# An antibody Fv against a helix-and-strand surface of a bacterial monooxygenase

The site posed a problem of mixed chemistry: aliphatic and aromatic side chains from helices, strands and a loop lay among acidic ones, so a binder had to cover nonpolar surface while accommodating charge. The target was an antibiotic biosynthesis monooxygenase from Rhodospirillales. All structures and effects on binding were computed from models, not measured.

Target sequence: MFVIVAEFLIKPEKIADFHKVIGKQAEASVAEEAGCLQFDVVQSEENPAAFILYEVYANAAAFDEDHITIPRFEKFLAEANTMVAEDPLVRRMTRIFANAE

Starting Fv: VH: DVQLQESGPSLVKPSQTLSLTCSVTGDSITGLYWSWIRKFPGNRLEYMGFVLYGDFAYYNPSLKSRISITRDTSKNQYYLDLNSVTTEDTATYYCANFFLDYWGQGTLVTVSA VL: DIVLTQSPATLSVTPGNSVSLSCRASQSVGDYLHWYQQKSHESPRLLIKYATTLESGIPSRFSGSGSGTDFTLSINSVETEDFGMYFCQQSYKTPKTFGGGTKLEIK

The predicted pose of the binder on its target:
């Protein structure tokens, strides 16, 4: 399983808006993209402007060729671009263990 | 108020690599993505690709393995490399943001022996 | 690739009159259709995004309509600064593609 871990820092006045935008993106990604298997969003308790996205894909192409090229992603970027305080940090990972669901 | 400016050679020989730089200036330079577009003689526009936050890149399949788009956020710059050029790559090259609402002035690159 | 066909290729108009420019997509692009103006020796300028949304700073005489495959850019009471090239662009399916353009010129 291919994993993207993305760290977003959000402008303080945009935190509530980002909750809505990222929640919609996360839900639609799993519902509409066969290759997106999981999309969890967590917010730091110490810094409410800091978010981590944990995204699980069937393979790297599900992200690199599908997820980032679909129209819904473009609409997400349009909104998020007004909300981010700095360049997001992103790590490409392989999930080496997962508990059974 | 974001401003973009292309720089690089105006003449490139066939089989060489075309290398361009886009320099970004203005109030907000924290953009999630950066694009390259070219306009051929005869007014045909072609979207070449983008580089995204996290350095992910998308390339138009018509350019396949010939193209590379990269960025250096510490310099507020992003780059186009197009390998193995031919005279058919003669065009005006533009850098732009993802929504294509901020464009550079464009730079004409002629590929000629 | 999604082909965008713009018509007419050239449109001559007297300032003060209204015009409509057409863009037809080879398959549905939903509302992921955008309009640009390009004057001589200038870069393209975004006018309308997502078929109908006027970009900030663009005069209200510009408007967009349509969805799916048939789109229209309308200019009410054309002004002399409006002459130039107009392009549509789709962002529905990769690669993003542009139409061939319509030249708006003074009659």
């Amino acid at each position: 399983m291919f994993v993207i871990v993305a760290e977003f820092l959000i402008k303080p006045e945009k935190i509530a808006d980002f909750h809505k935008v990222i929640g919609k993106q996360a839900e639609a990604s799993v519902a509409e993209e066969a290759g997106c298997l999981q999309f969890d969003v967590v917010q730091s308790e110490e810094n409410p402007a800091a978010f981590i996205l944990y995204e699980v894909y069937a393979n790297a192409a599900a992200f690199d060729e599908d997820h980032i090229t679909i129209p819904r992603f473009e609409k997400f970027l349009a909104e998020a671009n007004t909300m981010v305080a700095e360049d997001p940090l992103v790590r490409r990972m392989t999930r080496i263990f997962a508990n059974a669901e | 108020d974001v401003q973009l400016q292309e720089s690089g050679p105006s003449l490139v020989k066939p089989s060489q690599t075309l290398s361009l730089t886009c320099s970004v200036t203005g109030d907000s330079i924290t953009g999630l993505y950066w694009s390259w577009i070219r306009k051929f003689p005869g007014n045909r526009l072609e979207y070449m690709g983008f580089v995204l936050y996290g350095d992910f890149a998308y390339y138009n399949p018509s350019l396949k393995s010939r193209i590379s788009i990269t960025r250096d956020t510490s310099k507020n710059q992003y780059y186009l490399d197009l390998n193995s050029v031919t005279t058919e790559d003669t065009a005006t090259y533009y850098c732009a943001n993802f929504f294509l609402d901020y464009w550079g002035q464009g730079t004409l690159v002629t590929v000629s022996a | 690739d999604i082909v965008l066909t713009q018509s007419p290729a050239t449109l001559s108009v007297t300032p003060g009159n209204s015009v409509s420019l057409s863009c037809r997509a080879s398959q549905s692009v939903g509302d992921y259709l955008h309009w640009y103006q390009q004057k001589s020796h200038e870069s393209p300028r975004l006018l309308i995004k997502y078929a109908t949304t006027l970009e900030s700073g663009i005069p209200s005489r510009f408007s967009g309509s349509g969805s799916g495959t048939d789109f229209t850019l309308s200019i009410n009471s054309v002004e002399t600064e409006d002459f130039g090239m107009y392009f549509c662009q789709q962002s529905y399916k990769t690669p993003k593609t542009f139409g061939g353009g319509t030249k708006l010129e003074i009659k």

Numbering is sequential along each chain. Binder residues are marked VH or VL, and unmarked residues belong to the target. Each variant was compared with the reference, the best design up to that point.

## CDR-H1 and the light-chain edge

VH T30I gave what was likely a much better binder than the starting design. In CDR-H1, VH Thr30 had rested against the loop residues Glu86 and Asp87. Isoleucine kept Glu86, exchanged Asp87 for Val84 and formed a backbone hydrogen bond to Asn81. A larger nonpolar side chain plausibly suited the valine's edge of this loop. The variant became the reference.

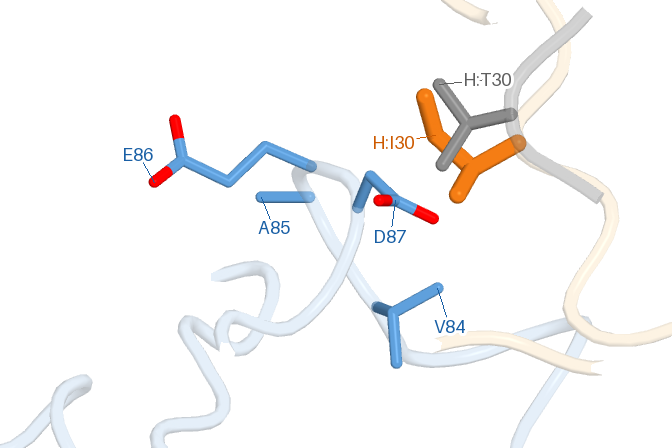
VH T30I with target Val84, Glu86 and Asp87; in the close-ups, old side chains are gray, new ones orange and target residues blue. Dashes in these pictures mark polar contacts in a single prediction; the discussion ignores those that don't recur across predictions.

VL Y92L was predicted to hinder binding and was not kept. At this CDR-L3 position, tyrosine and leucine each only grazed Pro71, so the local contacts offered no explanation. Elsewhere, VH Ile30 lost its hydrogen bond to Asn81, and VH Phe99 lost contact with Glu74.

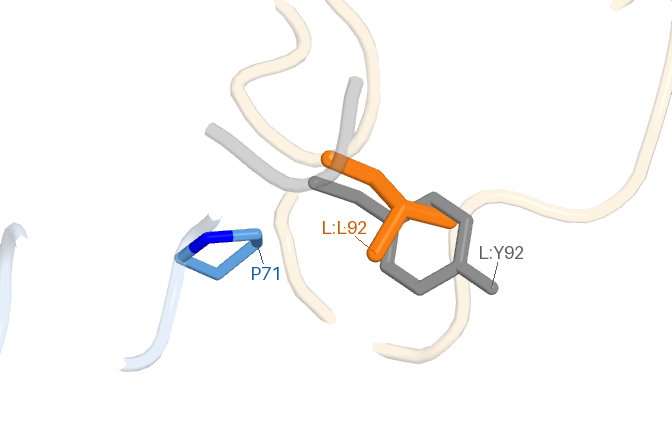
VL Y92L beside target Pro71.

Modeled together, VH G31Y and VL Y32Q/K96Y appeared to impair binding. VH Tyr31 merely brushed Asp87, much as the glycine had brushed Asn81. VL Gln32, in CDR-L1, retained Pro71 and hydrogen-bonded to Glu74, while VL Asp31 gained a salt bridge to Lys75. However, replacing VL Lys96 in CDR-L3 removed its salt bridge to Glu74. That lost charge pair may have mattered, but no mutation could be blamed individually, and the set was dropped.

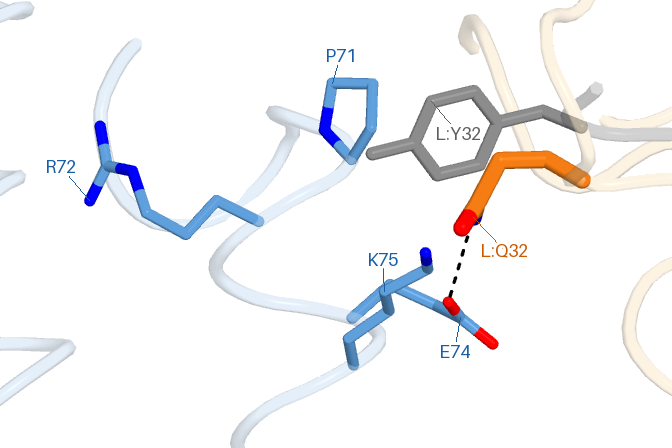
VL Y32Q with target Pro71, Arg72, Glu74 and Lys75.

## CDR-H2 against the nonpolar surface

With VH Y53F, computed affinity decreased sharply relative to the reference. VH Tyr53 had lain among Phe8, Phe73, Leu77, Pro88 and Val90. Phenylalanine kept the aliphatic partners but lost both aromatic ones. No hydrogen bond was assigned to the tyrosine hydroxyl, so it may have served to fill space or position the ring. Tyrosine was retained.

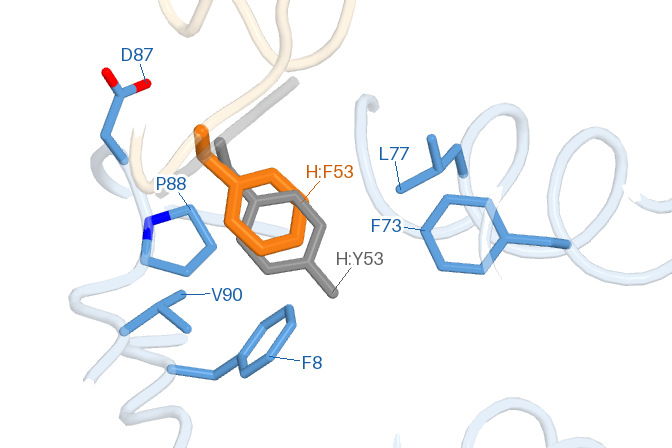
VH Y53F amid target Phe8, Phe73, Leu77, Pro88 and Val90.

Predicted engagement of the target waned in the VH F56L variant, which was set aside. VH Phe56 had touched Ile4, Phe63, Val90 and Arg92, whereas the smaller leucine reached only Phe63 and Val90. CDR-H1 also loosened: VH Ile30 lost Asn81 and Val84, and VH Leu32 lost Leu77. The cost may therefore have arisen away from the mutated position.

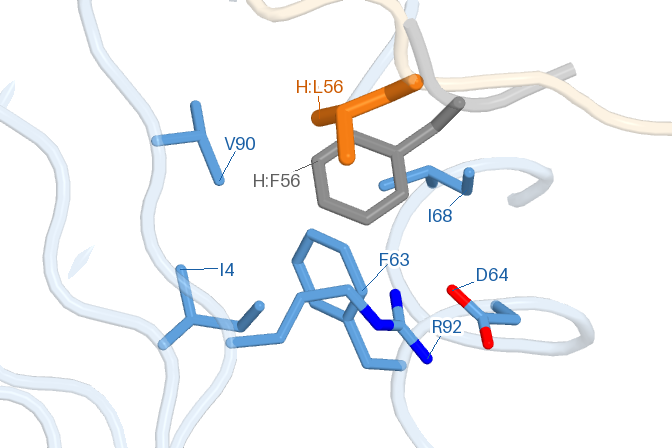
VH F56L with target Ile4, Phe63, Val90 and Arg92.

Carrying VH F56Y, the binder was expected to bind far worse than the reference. Tyrosine preserved the contacts with Phe63, Val90 and Arg92 but lost Ile4, and VH Leu32 lost Val84. A hydroxyl may have been poorly tolerated in this largely nonpolar spot, although the contact changes seemed modest for so large an effect. The reference remained the T30I design.

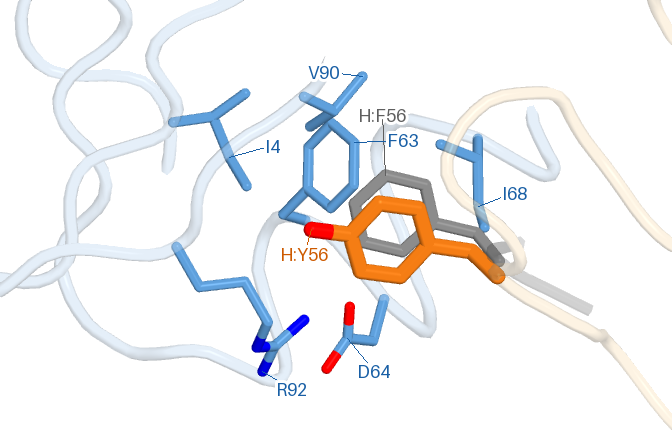
VH F56Y with target Ile4, Phe63, Val90 and Arg92.

## CDR-H1, CDR-L3 and the helix–loop junction

VH G31Y with VL S91T/Y92L likely yielded a better binder than the reference. This time, where glycine had scarcely reached the target, VH Tyr31 settled among Phe8, Leu77, Ala80, Asn81, Val84 and Pro88. It hydrogen-bonded to the Leu77 backbone and used its own backbone to bond to Asp87. VH Ile30 shifted from Asn81 and Val84 toward Asp87. The mutated CDR-L3 residues only skimmed Pro71, and their contributions were not separated. All three mutations were carried forward.

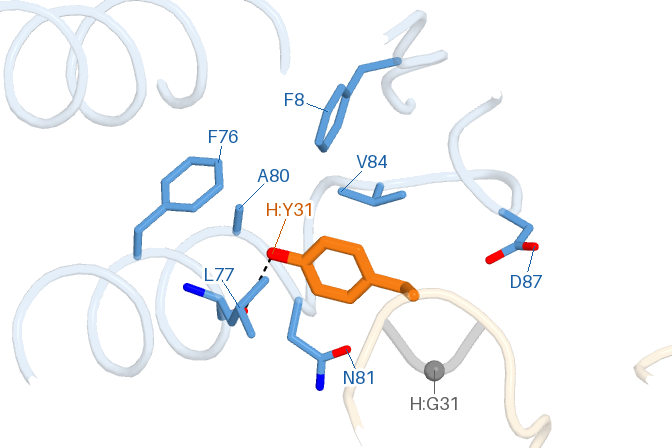
VH G31Y with target Phe8, Leu77, Ala80, Asn81, Val84 and Asp87.

The reversion VH Y31G was predicted to hinder binding severely and was rejected. Glycine kept only a glancing contact with Asp87, and VH Leu32 took up Ala80 and Pro88, apparently without compensating. This variant isolated the value of the tyrosine in this background. Its ring probably filled the space between helix and loop while its hydroxyl satisfied a backbone group. The earlier combination containing G31Y had not seated it there, so its placement seemed to depend on the other residues.

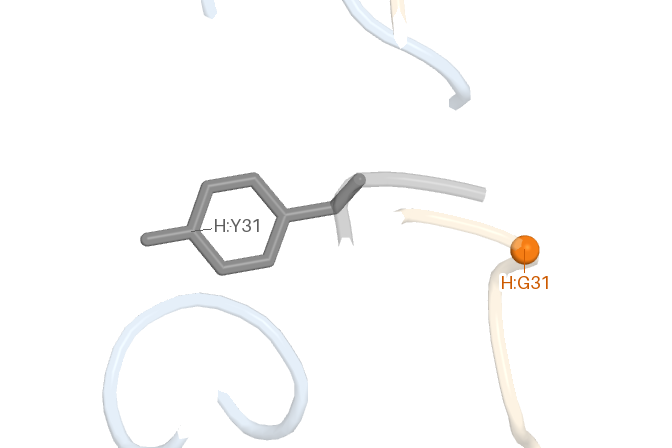
VH Y31G, with the old binder laid onto the new pose and no target residue near enough to draw.

## The heavy-chain loops around Leu77

VH Y53F, modeled in the new background, appeared to impair binding greatly. Phenylalanine held Phe8 this time but again lost Phe73. VH Tyr31 also lost Phe8 and its hydrogen bond to Leu77, suggesting that the two tyrosines supported each other's placement. Loss of Phe73 was common to both Y53F variants, and VH Tyr53 stayed.

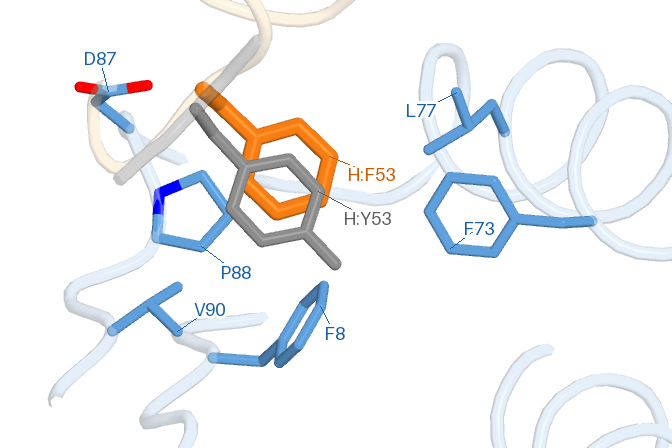
VH Y53F beside target Phe8, Phe73, Leu77, Pro88 and Val90.

For VH F98K, predicted affinity fell below that of the reference, and the mutation was discarded. In CDR-H3, VH Phe98 had covered Glu74, Leu77 and Ala78 along the helix. Lysine made no stable contact, despite the nearby glutamate, and VH Tyr31 lost its hold on Phe8 and Leu77. A broad nonpolar face seemed to suit this position better than a flexible cation.

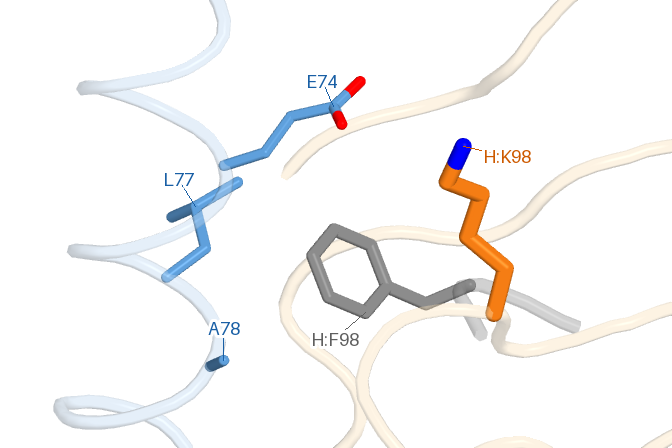
VH F98K with target Glu74, Leu77 and Ala78.

Modeled engagement dropped steeply with VH I30T/Y31G/A57T. VH Thr30 and VH Gly31 made only marginal contacts around the loop, and VH Thr57, in CDR-H2, just reached Ile68, where alanine had made no steady contact. VH Phe98 also lost Leu77. Removing VH Tyr31 could have sufficed to explain the result, leaving the effect of A57T unknown. None of these mutations was kept.

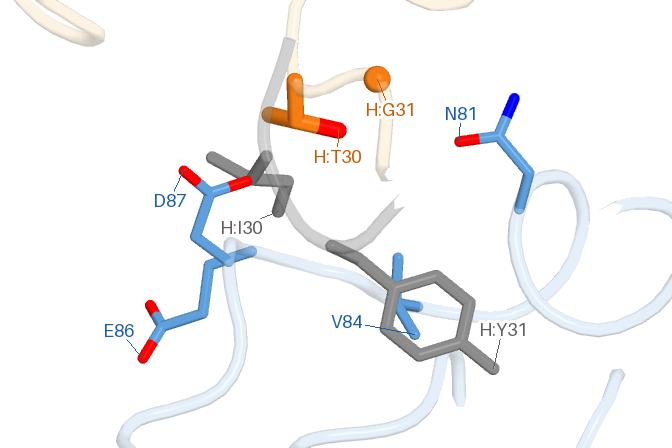
VH Y31G and I30T with target Asn81, Val84, Glu86 and Asp87, the old binder laid onto the new pose.

Bearing VH Y31G/L32K/Y33G, the Fv was predicted to bind much worse than the reference. VH Gly31 kept only the backbone bond to Asp87, and VH Lys32 retained Asn81 but lost the leucine's contact with Leu77. VH Gly33 gave up the tyrosine's hydrogen bond to Glu74 and hardly reached Leu77. VH Phe99 picked up Glu74 and Leu77, but stripping CDR-H1 of so much nonpolar bulk probably outweighed this. Individual costs were unresolved, and the reference stood.

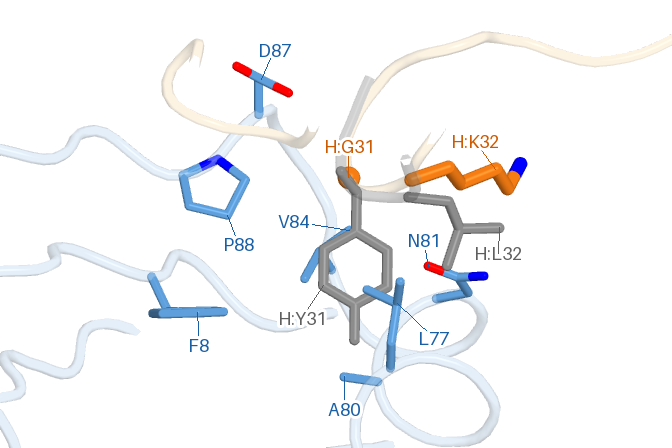
VH Y31G and L32K with target Phe8, Leu77, Ala80, Asn81, Val84, Asp87 and Pro88.

## The CDR-H2 face

VH F56L, introduced into the current reference, likely made a better binder and was adopted. As before, leucine kept Phe63 and Val90 while giving up Ile4 and Arg92, so local contacts did not explain the reversal. This time CDR-H1 lost only the contact between VH Tyr31 and Phe8. With that loop anchored by the tyrosine, the smaller side chain may have been easier to accommodate.

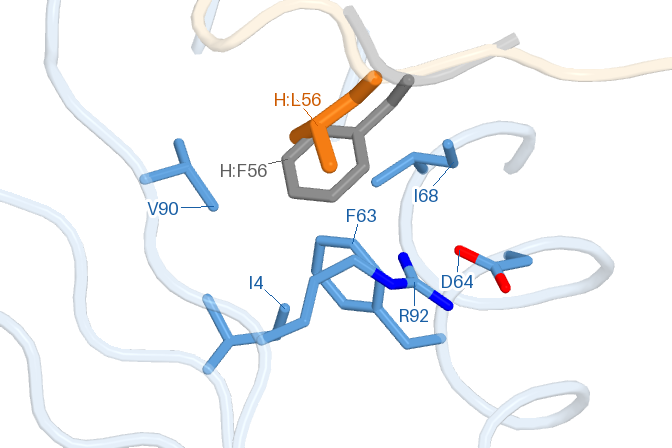
VH F56L near target Ile4, Phe63, Val90 and Arg92.

VH Y58L was computed to hinder binding substantially and was not retained. Both tyrosine and leucine lay against Thr69, and no other contact changed. A flat ring may have covered this polar stretch of helix better, but the contacts did not account for the result.

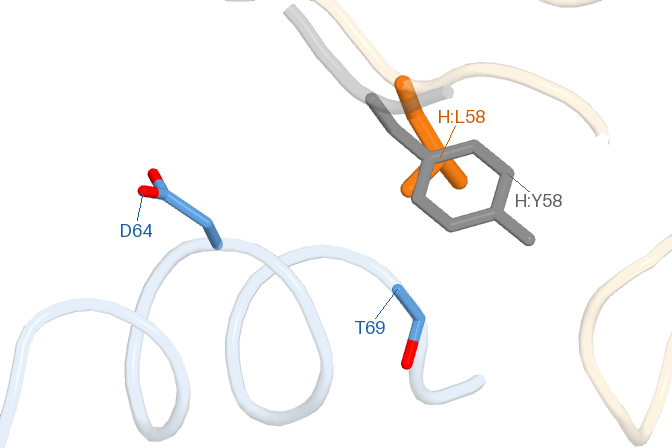
VH Y58L with target Asp64 and Thr69.

When VH Y53D was modeled, it appeared to impair binding severely, and it too was dropped. The complex could not be placed reliably, so no new contacts could be assigned. Putting a short carboxylate where a ring had met Phe8, Phe73, Leu77, Pro88 and Val90 would be expected to leave a cavity and bury charge.

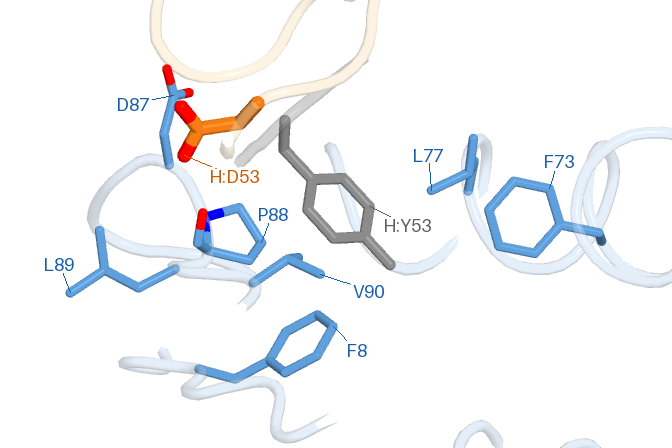
VH Y53D with target Phe8, Phe73, Leu77, Asp87, Pro88 and Val90.

## The resulting interface

The best design carried VH T30I/G31Y/F56L and VL S91T/Y92L. It was predicted to bind far better than the starting Fv, with a confidently modeled interface.

Final Fv: VH: DVQLQESGPSLVKPSQTLSLTCSVTGDSIIYLYWSWIRKFPGNRLEYMGFVLYGDLAYYNPSLKSRISITRDTSKNQYYLDLNSVTTEDTATYYCANFFLDYWGQGTLVTVSA VL: DIVLTQSPATLSVTPGNSVSLSCRASQSVGDYLHWYQQKSHESPRLLIKYATTLESGIPSRFSGSGSGTDFTLSINSVETEDFGMYFCQQTLKTPKTFGGGTKLEIK

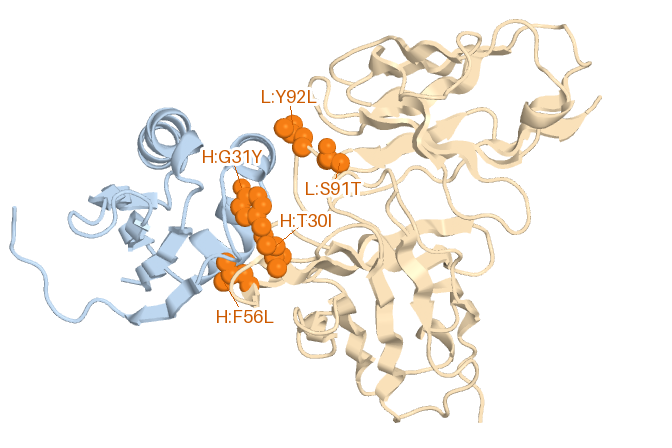
The final complex, with the target pale blue, the binder pale orange and side chains differing from the start as orange spheres.

The predictions favored nonpolar coverage of Leu77 and its surroundings, with tyrosines at VH 31 and VH 53: the former between helix and loop, bonded to the Leu77 backbone, and the latter reaching Phe8 and Phe73. They also favored isoleucine at VH 30, phenylalanine at VH 98 and tyrosine at VH 58. VH 56 suited a hydrocarbon side chain against Phe63 and Val90, with leucine preferred only in the later background.

The favored design met the target's acids through VL Lys96 and VH Tyr33 at Glu74, and framework VH Arg71 at Asp87, although none of these pairings was tested alone. The models argued against charge at VH 53 or VH 98, removing the hydroxyl at VH 53, adding one at VH 56, and paring CDR-H1 back to glycine.